# Fitting a minibinder to a surface of mixed polarity

A surface that mixes exposed hydrocarbon with acidic groups poses a chemical problem: a binder must cover the oily side chains without stripping water from charges it cannot pair. The target here is an archaeal anaerobic ribonucleoside-triphosphate reductase activating protein, or possibly one domain of it, and the binder is a helical protein of 81 residues.

Target sequence: MTENVTPSVIQHSEVVGGHSPHYFQDKIKIKGFLKTSFIDWDGYITAVVFLPMCNLRCPMCHNHEIVLTPEKYPDIPLEEIEKYLVENRDFIDGVVITGGEPTLHKGLPDFCRWLKNIGMMVKLDTNGTYPERLQHLIDDKLVDFIAMDIKAPLNDEAYRAVSGTSVDVENIRRSINIIMKSGLNYEFRTTVIPTFHTAEDMVEMAKSIEGAKLFVLQQFNPDNTLDPKLGKVEPYSREELEEIAKECKPFVSKVKVRA

Starting binder: MLKLLTAEQVIQLLLMAIGSEEGKKSAKEKLSKYTKEQKKAIWENAKANATEYAEEFGKEMKKFNVTPEEIEKLFKELAGL

Modelled complex:
């Protein structure tokens, strides 16, 4: 069927419940846009957006370029993202919001609402350092899935070592509790690195999220990290990660090795 | 009007289905929107364009250790053909 309808010149965004990108575009910047992914949200086909900046400096960060030097990368226009999502909404199930730390952006709630109005499910990746901002997103029903990193055992020294900055671990405990009480689907996730995480450390971390639906042990990738010295670290084998997962299993409903 | 899946979208669906049981279930659901005739057309179009995607699709098949015959069988299972 030949498409002979000329798009209306204006007002398409106003039809979407008054939440056009014009209203929040100064409060959020997008530095990366992966149009289609089947690996970033199990069972869903998603687009992925990468937000700049982070309040942490994790040595294993693979997004360090948009965290450290976001000004070197052009912004992705929200109009481009909208056009793609609208044109492909029969195939794309949702959007994964990741990158640096999405909760740093004042425009994040409006961006999530805008995505929901387009008909997208929303998955949020977060380091969990801003529990009040997570609570807001949950209360307003702006996210459908939260993947929260647990970087280390919940003490200030261990957390600082793995996150590269001082972290108030009470905020991490509050975010864990908020997510577990939210009624959402979620996972807690750790990138397991032999120089930072022993099996004993991982068990301690599993205890800190006792009763959680899902704890994911993510395989470490030594390539292109913020700290290039991690390039010399030999990752745990799959078998070693599975043994660690077995030790974590008593504390949570499910443990998954993601490699 | 429901647009038929492109060859690239079929490849993405098949890769999702290979990757997990959740992905397999979701792929079946996406195909369930189509009639039997539409599902056959979708598959025939994907096969006809296989050469265009052969290098990249072949890498993914080897990565997951699957054969072309297993891929056709998987699509037919997902589609209920």
């Amino acid at each position: 069927m030949t498409e002979n309808v000329t798009p209306s010149v204006i007002q398409h965004s106003e039809v979407v419940g008054g939440h056009s990108p014009h209203y929040f575009q100064d409060k959020i910047k997008i530095k990366g846009f992966l149009k289609t992914s089947f690996i970033d949200w199990d069972g869903y086909i998603t687009a992925v957006v990468f937000l700049p900046m982070c309040n942490l400096r994790c040595p294993m960060c693979h997004n360090h370029e948009i965290v450290l030097t976001p000004e070197k990368y052009p912004d992705i226009p929200l109009e481009e993202i909208e056009k793609y999502l609208v044109e492909n909404r029969d195939f794309i199930d949702g959007v994964v919001i990741t990158g640096g730390e999405p909760t740093l952006h004042k425009g994040l709630p409006d961006f999530c609402r805008w995505l929901k109005n387009i008909g997208m499910m929303v998955k949020l990746d977060t380091n969990g350092t801003y529990p009040e901002r997570l609570q807001h997103l949950i209360d307003d029903k702006l996210v459908d899935f939260i993947a929260m990193d647990i970087k280390a055992p919940l003490n200030d020294e261990a957390y600082r070592a793995v996150s590269g900055t001082s972290v108030d671990v009470e905020n991490i405990r509050r975010s864990i509790n908020i997510i577990m009480k939210s009624g959402l689907n979620y996972e807690f996730r750790t990138t397991v690195i032999p120089t930072f995480h022993t099996a004993e450390d991982m068990v301690e971390m599993a205890k800190s999220i006792e009763g959680a639906k899902l704890f994911v042990l993510q395989q470490f990738n030594p390539d292109n990290t913020l700290d290039p010295k991690l390039g010399k670290v030999e990752p745990y084998s799959r078998e070693e990660l599975e043994e660690i997962a077995k030790e974590c299993k008593p504390f949570v409903s499910k443990v998954k090795v993601r490699a | 009007m429901l647009k038929l899946l492109t060859a690239e979208q079929v490849i993405q669906l098949l890769l999702m289905a290979i990757g997990s049981e959740e992905g397999k279930k979701s792929a079946k659901e996406k195909l369930s929107k189509y009639t039997k005739e539409q599902k056959k057309a979708i598959w025939e179009n994907a096969k006809a364009n296989a050469t265009e995607y052969a290098e990249e699709f072949g890498k993914e098949m080897k990565k997951f250790n699957v054969t072309p015959e297993e891929i056709e069988k998987l699509f037919k299972e997902l589609a209920g053909l």

The target presents hydrophobic F38, I39, I45 and F91 alongside acidic D42, D90 and D93. Each variant is compared with the template, the best design so far. All structures and changes in binding are computed predictions, and none has been checked by experiment.

## 1. Positions 12 and 22

Changing Q to N at position 12 and E to K at position 22 gives a large predicted gain. In helix 1, the shorter N12 keeps contact with target T36 but leaves F91. In helix 2, E22 only grazes target G43, whereas K22 lies against both G43 and D42, plausibly replacing charge repulsion with attraction. Binder Q9 and S20 also gain hydrogen bonds to target N88 and D42, respectively. Neither mutation can be credited alone, and both enter the template.

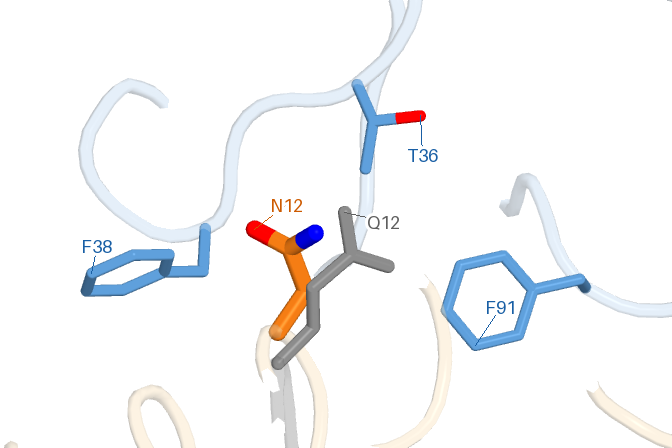
Q to N at position 12 near target T36, F38 and F91, with the old side chain gray, the new one orange and target residues blue. Only one of the repeated predictions is pictured each time, with dashes for its possible hydrogen bonds; the text follows the consensus of the predictions, so the two can differ.

## 2. Positions 12 and 15

With N to F at position 12 and L to I at position 15, the variant is predicted to bind worse. F12 reaches beyond target T36 to F38 and F91, while I15 retains the contact with F38. However, the binder shifts. Its K22 gains a salt bridge to target D42, but S20 loses its hydrogen bond there and M16 leaves target G43 and Y44. The added bulk may displace these neighbors. The template stands.

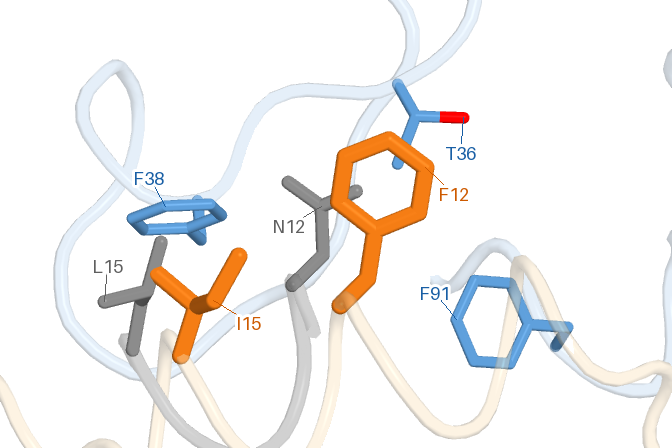
N to F at position 12 and L to I at position 15, with target T36, F38 and F91.

## 3. Position 23

G to S at position 23 is expected to reduce affinity sharply. The glycine, in helix 2, hardly meets target G43; serine hydrogen-bonds to that backbone and to D42. Meanwhile binder L2 loses target D90 and binder N12 loses target T36. Even a small side chain here may upset the fit elsewhere, and glycine stays.

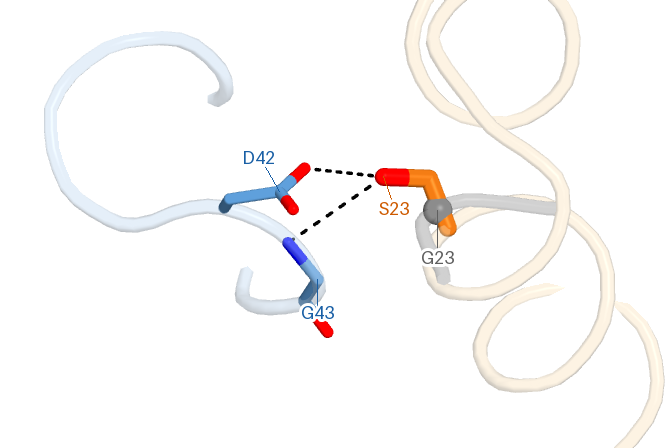
G to S at position 23, beside target D42 and G43.

## 4. Positions 22 and 30

A large predicted loss follows K to N at position 22 together with K to S at position 30, and no reliable binding mode emerges. In the template, K30 of helix 2 rests on target I45 and F91, hydrogen-bonds to the F91 backbone and forms a salt bridge with D93. Serine lacks that reach and charge, and N22 removes the positive charge near target D42. Either change could be responsible, and both are discarded.

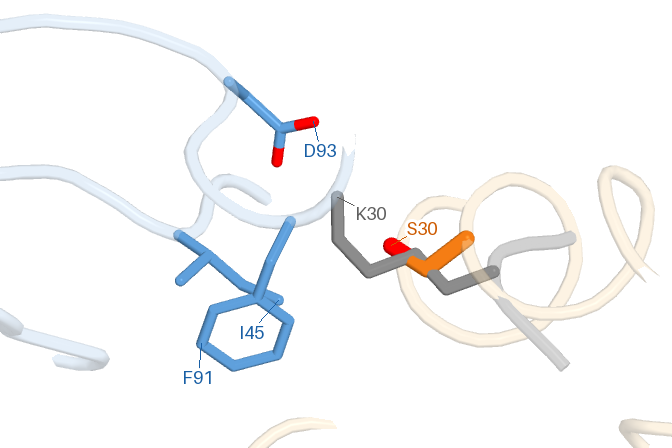
K to S at position 30, with target I45, F91 and D93.

## 5. Positions 15 and 20

Combining L to K at position 15 with S to G at position 20 is expected to hurt greatly. The complex becomes too uncertain to assign contacts. Lysine puts a charge where leucine covers target F38, while glycine removes the loop hydroxyl suited to bonding with target D42. Their effects cannot be separated, and neither is kept.

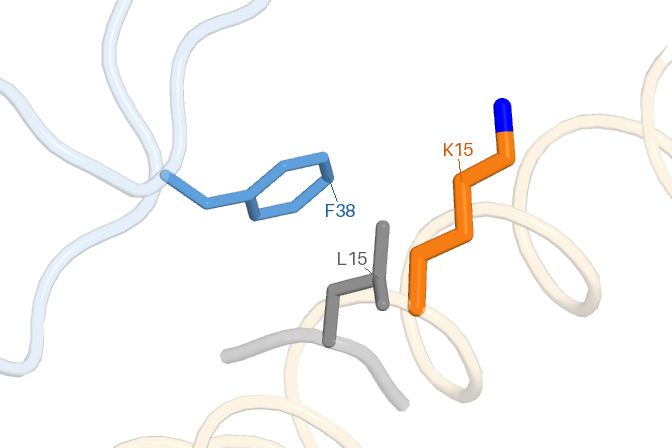
L to K at position 15, next to target F38.

## 6. Position 33

The variant with K to F at position 33 is predicted to bind far worse. K33, in helix 2, donates a hydrogen bond to the backbone of target D90. Phenylalanine has no side-chain donor and finds no stable contact instead, suggesting that this acidic edge prefers a polar partner. Lysine remains.

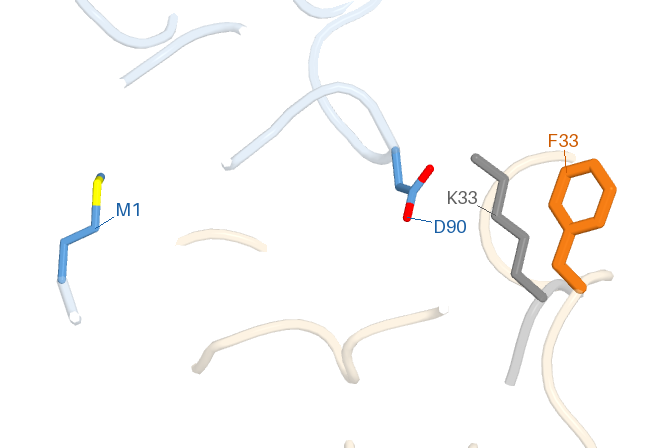
K to F at position 33, with target M1 and D90.

## 7. Position 20

Mutating S to H at position 20 brings a large predicted loss, with no dependable placement of the binder. Histidine can form hydrogen bonds, but its ring may be too large to reproduce the close approach of serine to target D42. The template keeps S20.

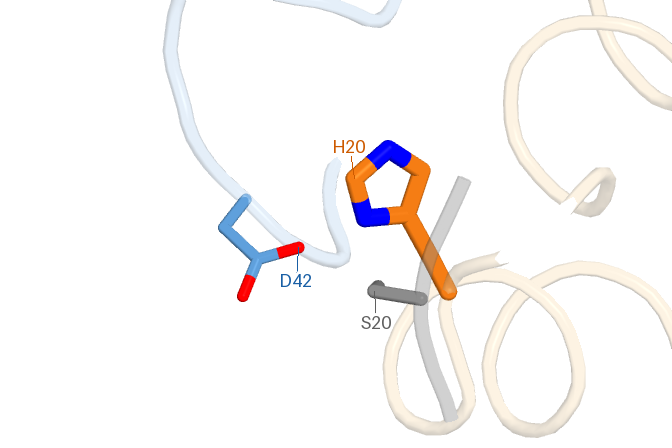
S to H at position 20, overlaid on the template's pose near target D42.

## 8. Positions 19 and 60

G to I at position 19, paired with E to D at position 60, is expected to enhance affinity. Neither original residue contacts the target consistently. I19 now lies against target F38, while D60, in helix 3, just brushes it; binder K30 gives up its nonpolar contact with target F91. Covering an aromatic ring with isoleucine is a plausible benefit, although the pairing leaves this unproven. Both mutations join the template.

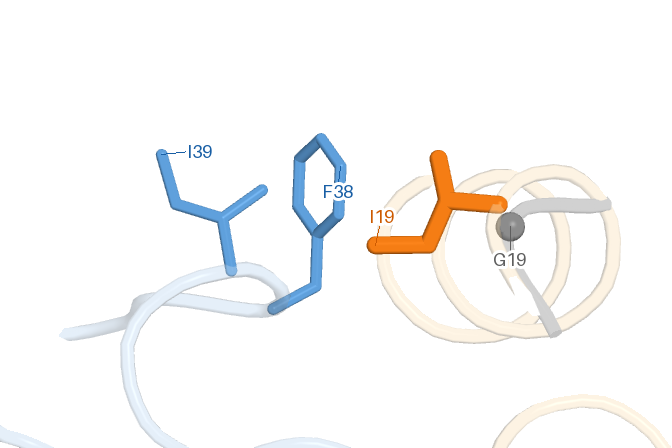
G to I at position 19, with target F38 and I39.

## 9. Position 16

M to D at position 16 is expected to hurt severely, and the binder no longer docks convincingly. From helix 1, methionine spreads across target F38, G43, Y44 and I45. A short carboxylate would cover this largely nonpolar patch poorly and be costly to remove from water. M16 is retained.

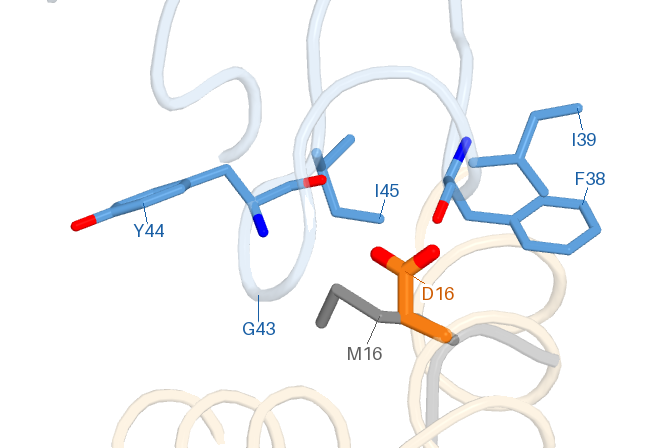
M to D at position 16, overlaid on the template's pose with target F38, I39, G43, Y44 and I45.

## 10. Position 18

Shortening I to V at position 18 produces a predicted gain. Neither side chain has a lasting contact with the target, although binder D60 now settles against target F38. A small adjustment within the binder is possible, but the contacts do not establish a cause. V18 is carried forward.

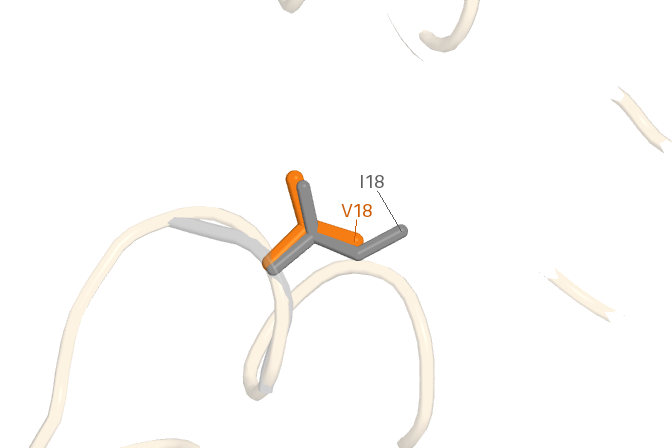
I to V at position 18, with no target residue close enough to draw.

## 11. Position 40

K to E at position 40 leaves predicted binding essentially unchanged. Neither residue engages the target from this part of helix 3, which probably explains why charge reversal is tolerated. The template keeps lysine.

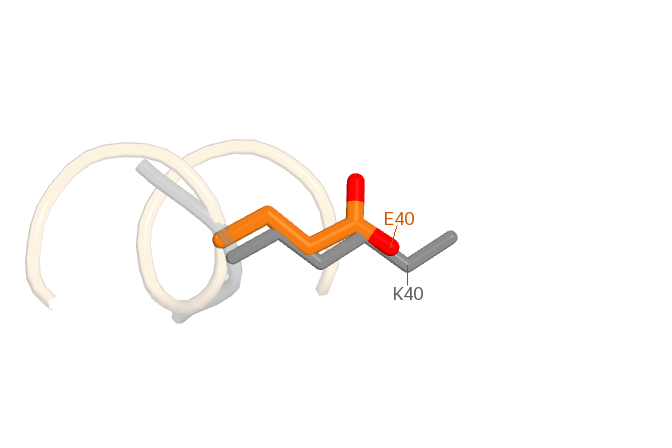
K to E at position 40, with no target residue within drawing range.

## 12. Positions 9 and 30

With Q to F at position 9 and K to W at position 30, the design is predicted to bind much worse and has no credible bound arrangement. Phenylalanine cannot make the hydrogen bond from Q9 to target N88, and tryptophan cannot make the salt bridge from K30 to target D93. Either loss, or crowding near target F91, could contribute. Both mutations are dropped.

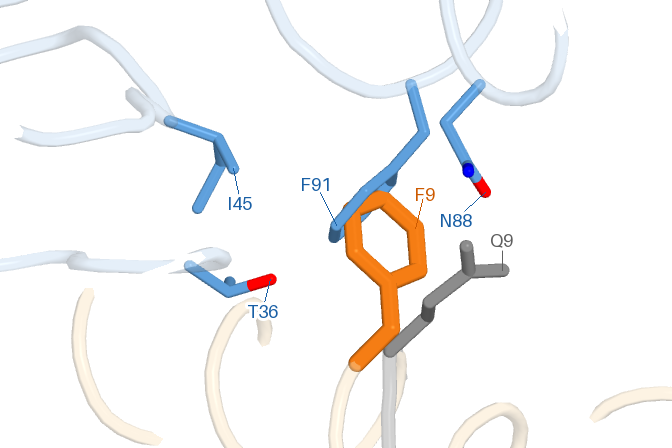
Q to F at position 9, overlaid on the template's pose with target T36, I45, N88 and F91.

## 13. Positions 2 and 30

L to T at position 2 plus K to Y at position 30 is expected to reduce affinity greatly, leaving the binder's position unresolved. Threonine shortens the loop side chain that rests on target D90, and tyrosine offers target D93 no positive charge. The S, W and Y replacements all point toward a need for K30, but each comes with a second mutation. The template is unchanged.

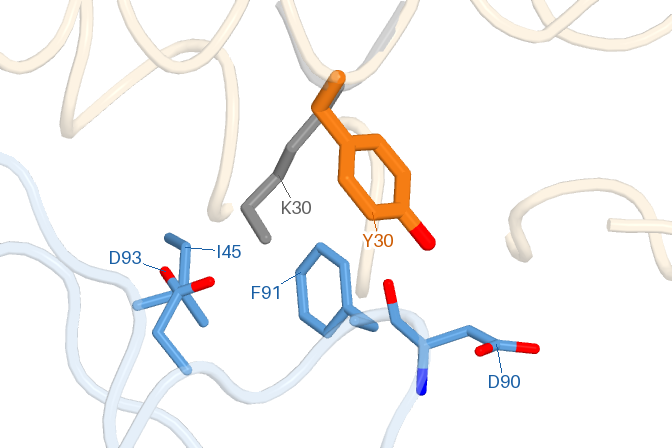
K to Y at position 30, overlaid on the template's pose with target I45, D90, F91 and D93.

## 14. Positions 53 and 60

A predicted loss accompanies Y to S at position 53 and D to E at position 60. Position 53 makes no persistent target contact with either residue, and E60 only skims target F38. Binder N12 and M16 gain contact with that ring, while L13 loses target I45. Removing the tyrosine might loosen the binder's own packing, so E60 cannot take the blame alone. Neither is adopted.

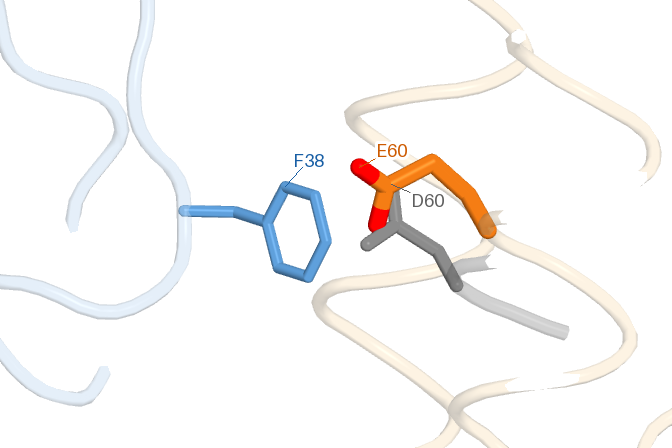
D to E at position 60, beside target F38.

## 15. Positions 19 and 64

Introducing I to Y at position 19 and F to Y at position 64 is expected to hurt. Position 19 still touches target F38 and I39, and position 64, in helix 3, still touches F38. Around them, contacts rearrange: binder L13 leaves target I45, M16 trades target G43 for F38, K30 gains target I45, and D60 leaves target F38. The larger, more polar tyrosines may fit this patch less comfortably. I19 and F64 stay.

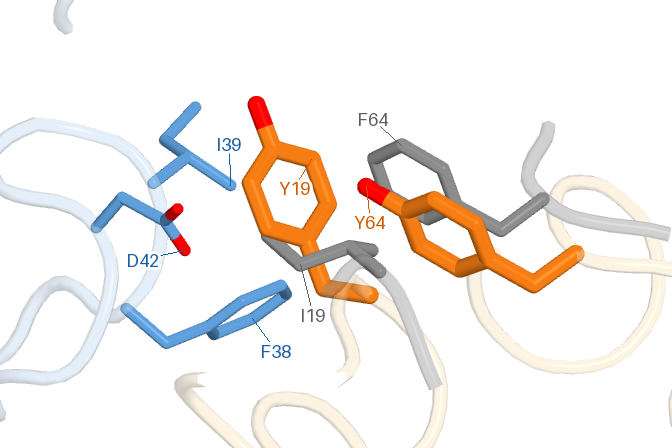
I to Y at position 19 and F to Y at position 64, with target F38, I39 and D42.

## 16. Position 22

The variant with K to L at position 22 is predicted to bind worse. Leucine preserves the contacts with target D42 and G43, while binder L2 loses target D90. Similar local packing with a poorer outcome suggests that positive charge near D42 matters, even without a salt bridge. K22 remains.

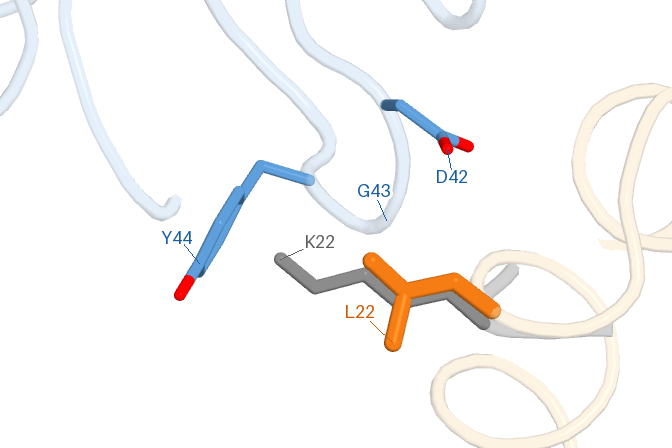
K to L at position 22, with target D42, G43 and Y44.

## What the predictions favor

The best design is variant 10, which carries N12, V18, I19, K22 and D60. It has a confidently modelled interface and is predicted to bind far better than the starting binder.

Final binder: MLKLLTAEQVINLLLMAVISEKGKKSAKEKLSKYTKEQKKAIWENAKANATEYAEEFGKDMKKFNVTPEEIEKLFKELAGL

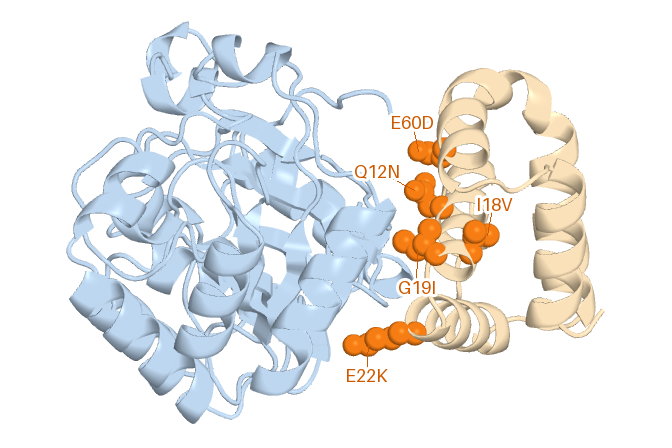
The whole final complex, with the target pale blue, the binder pale orange and side chains that differ from the start as orange spheres.

The predictions favor nonpolar cover for the target's hydrophobic residues. Binder L15, I19 and F64 surround target F38, with D60 alongside; L13 and M16 meet target I45; and L5 rests on target F91.

Around these patches, the favored side chains are polar and of suitable length. Binder S20 and K22 face target D42, S26 bonds to the target's G43 backbone, Q9 bonds to target N88, and N12 touches target T36. Binder K30 pairs with target D93 and the F91 backbone. Lysine is also preferred at position 33, although its bond to target D90 is not among the final contacts.

The changes to avoid are an acid at position 16, added bulk at positions 20 and 23, and removal of the lysine charge near the target's acids. Paired mutations also argue, less directly, against larger aromatics at positions 9, 12, 19 and 30. At this site, a new contact is expected to help only if the rest of the interface can accommodate it.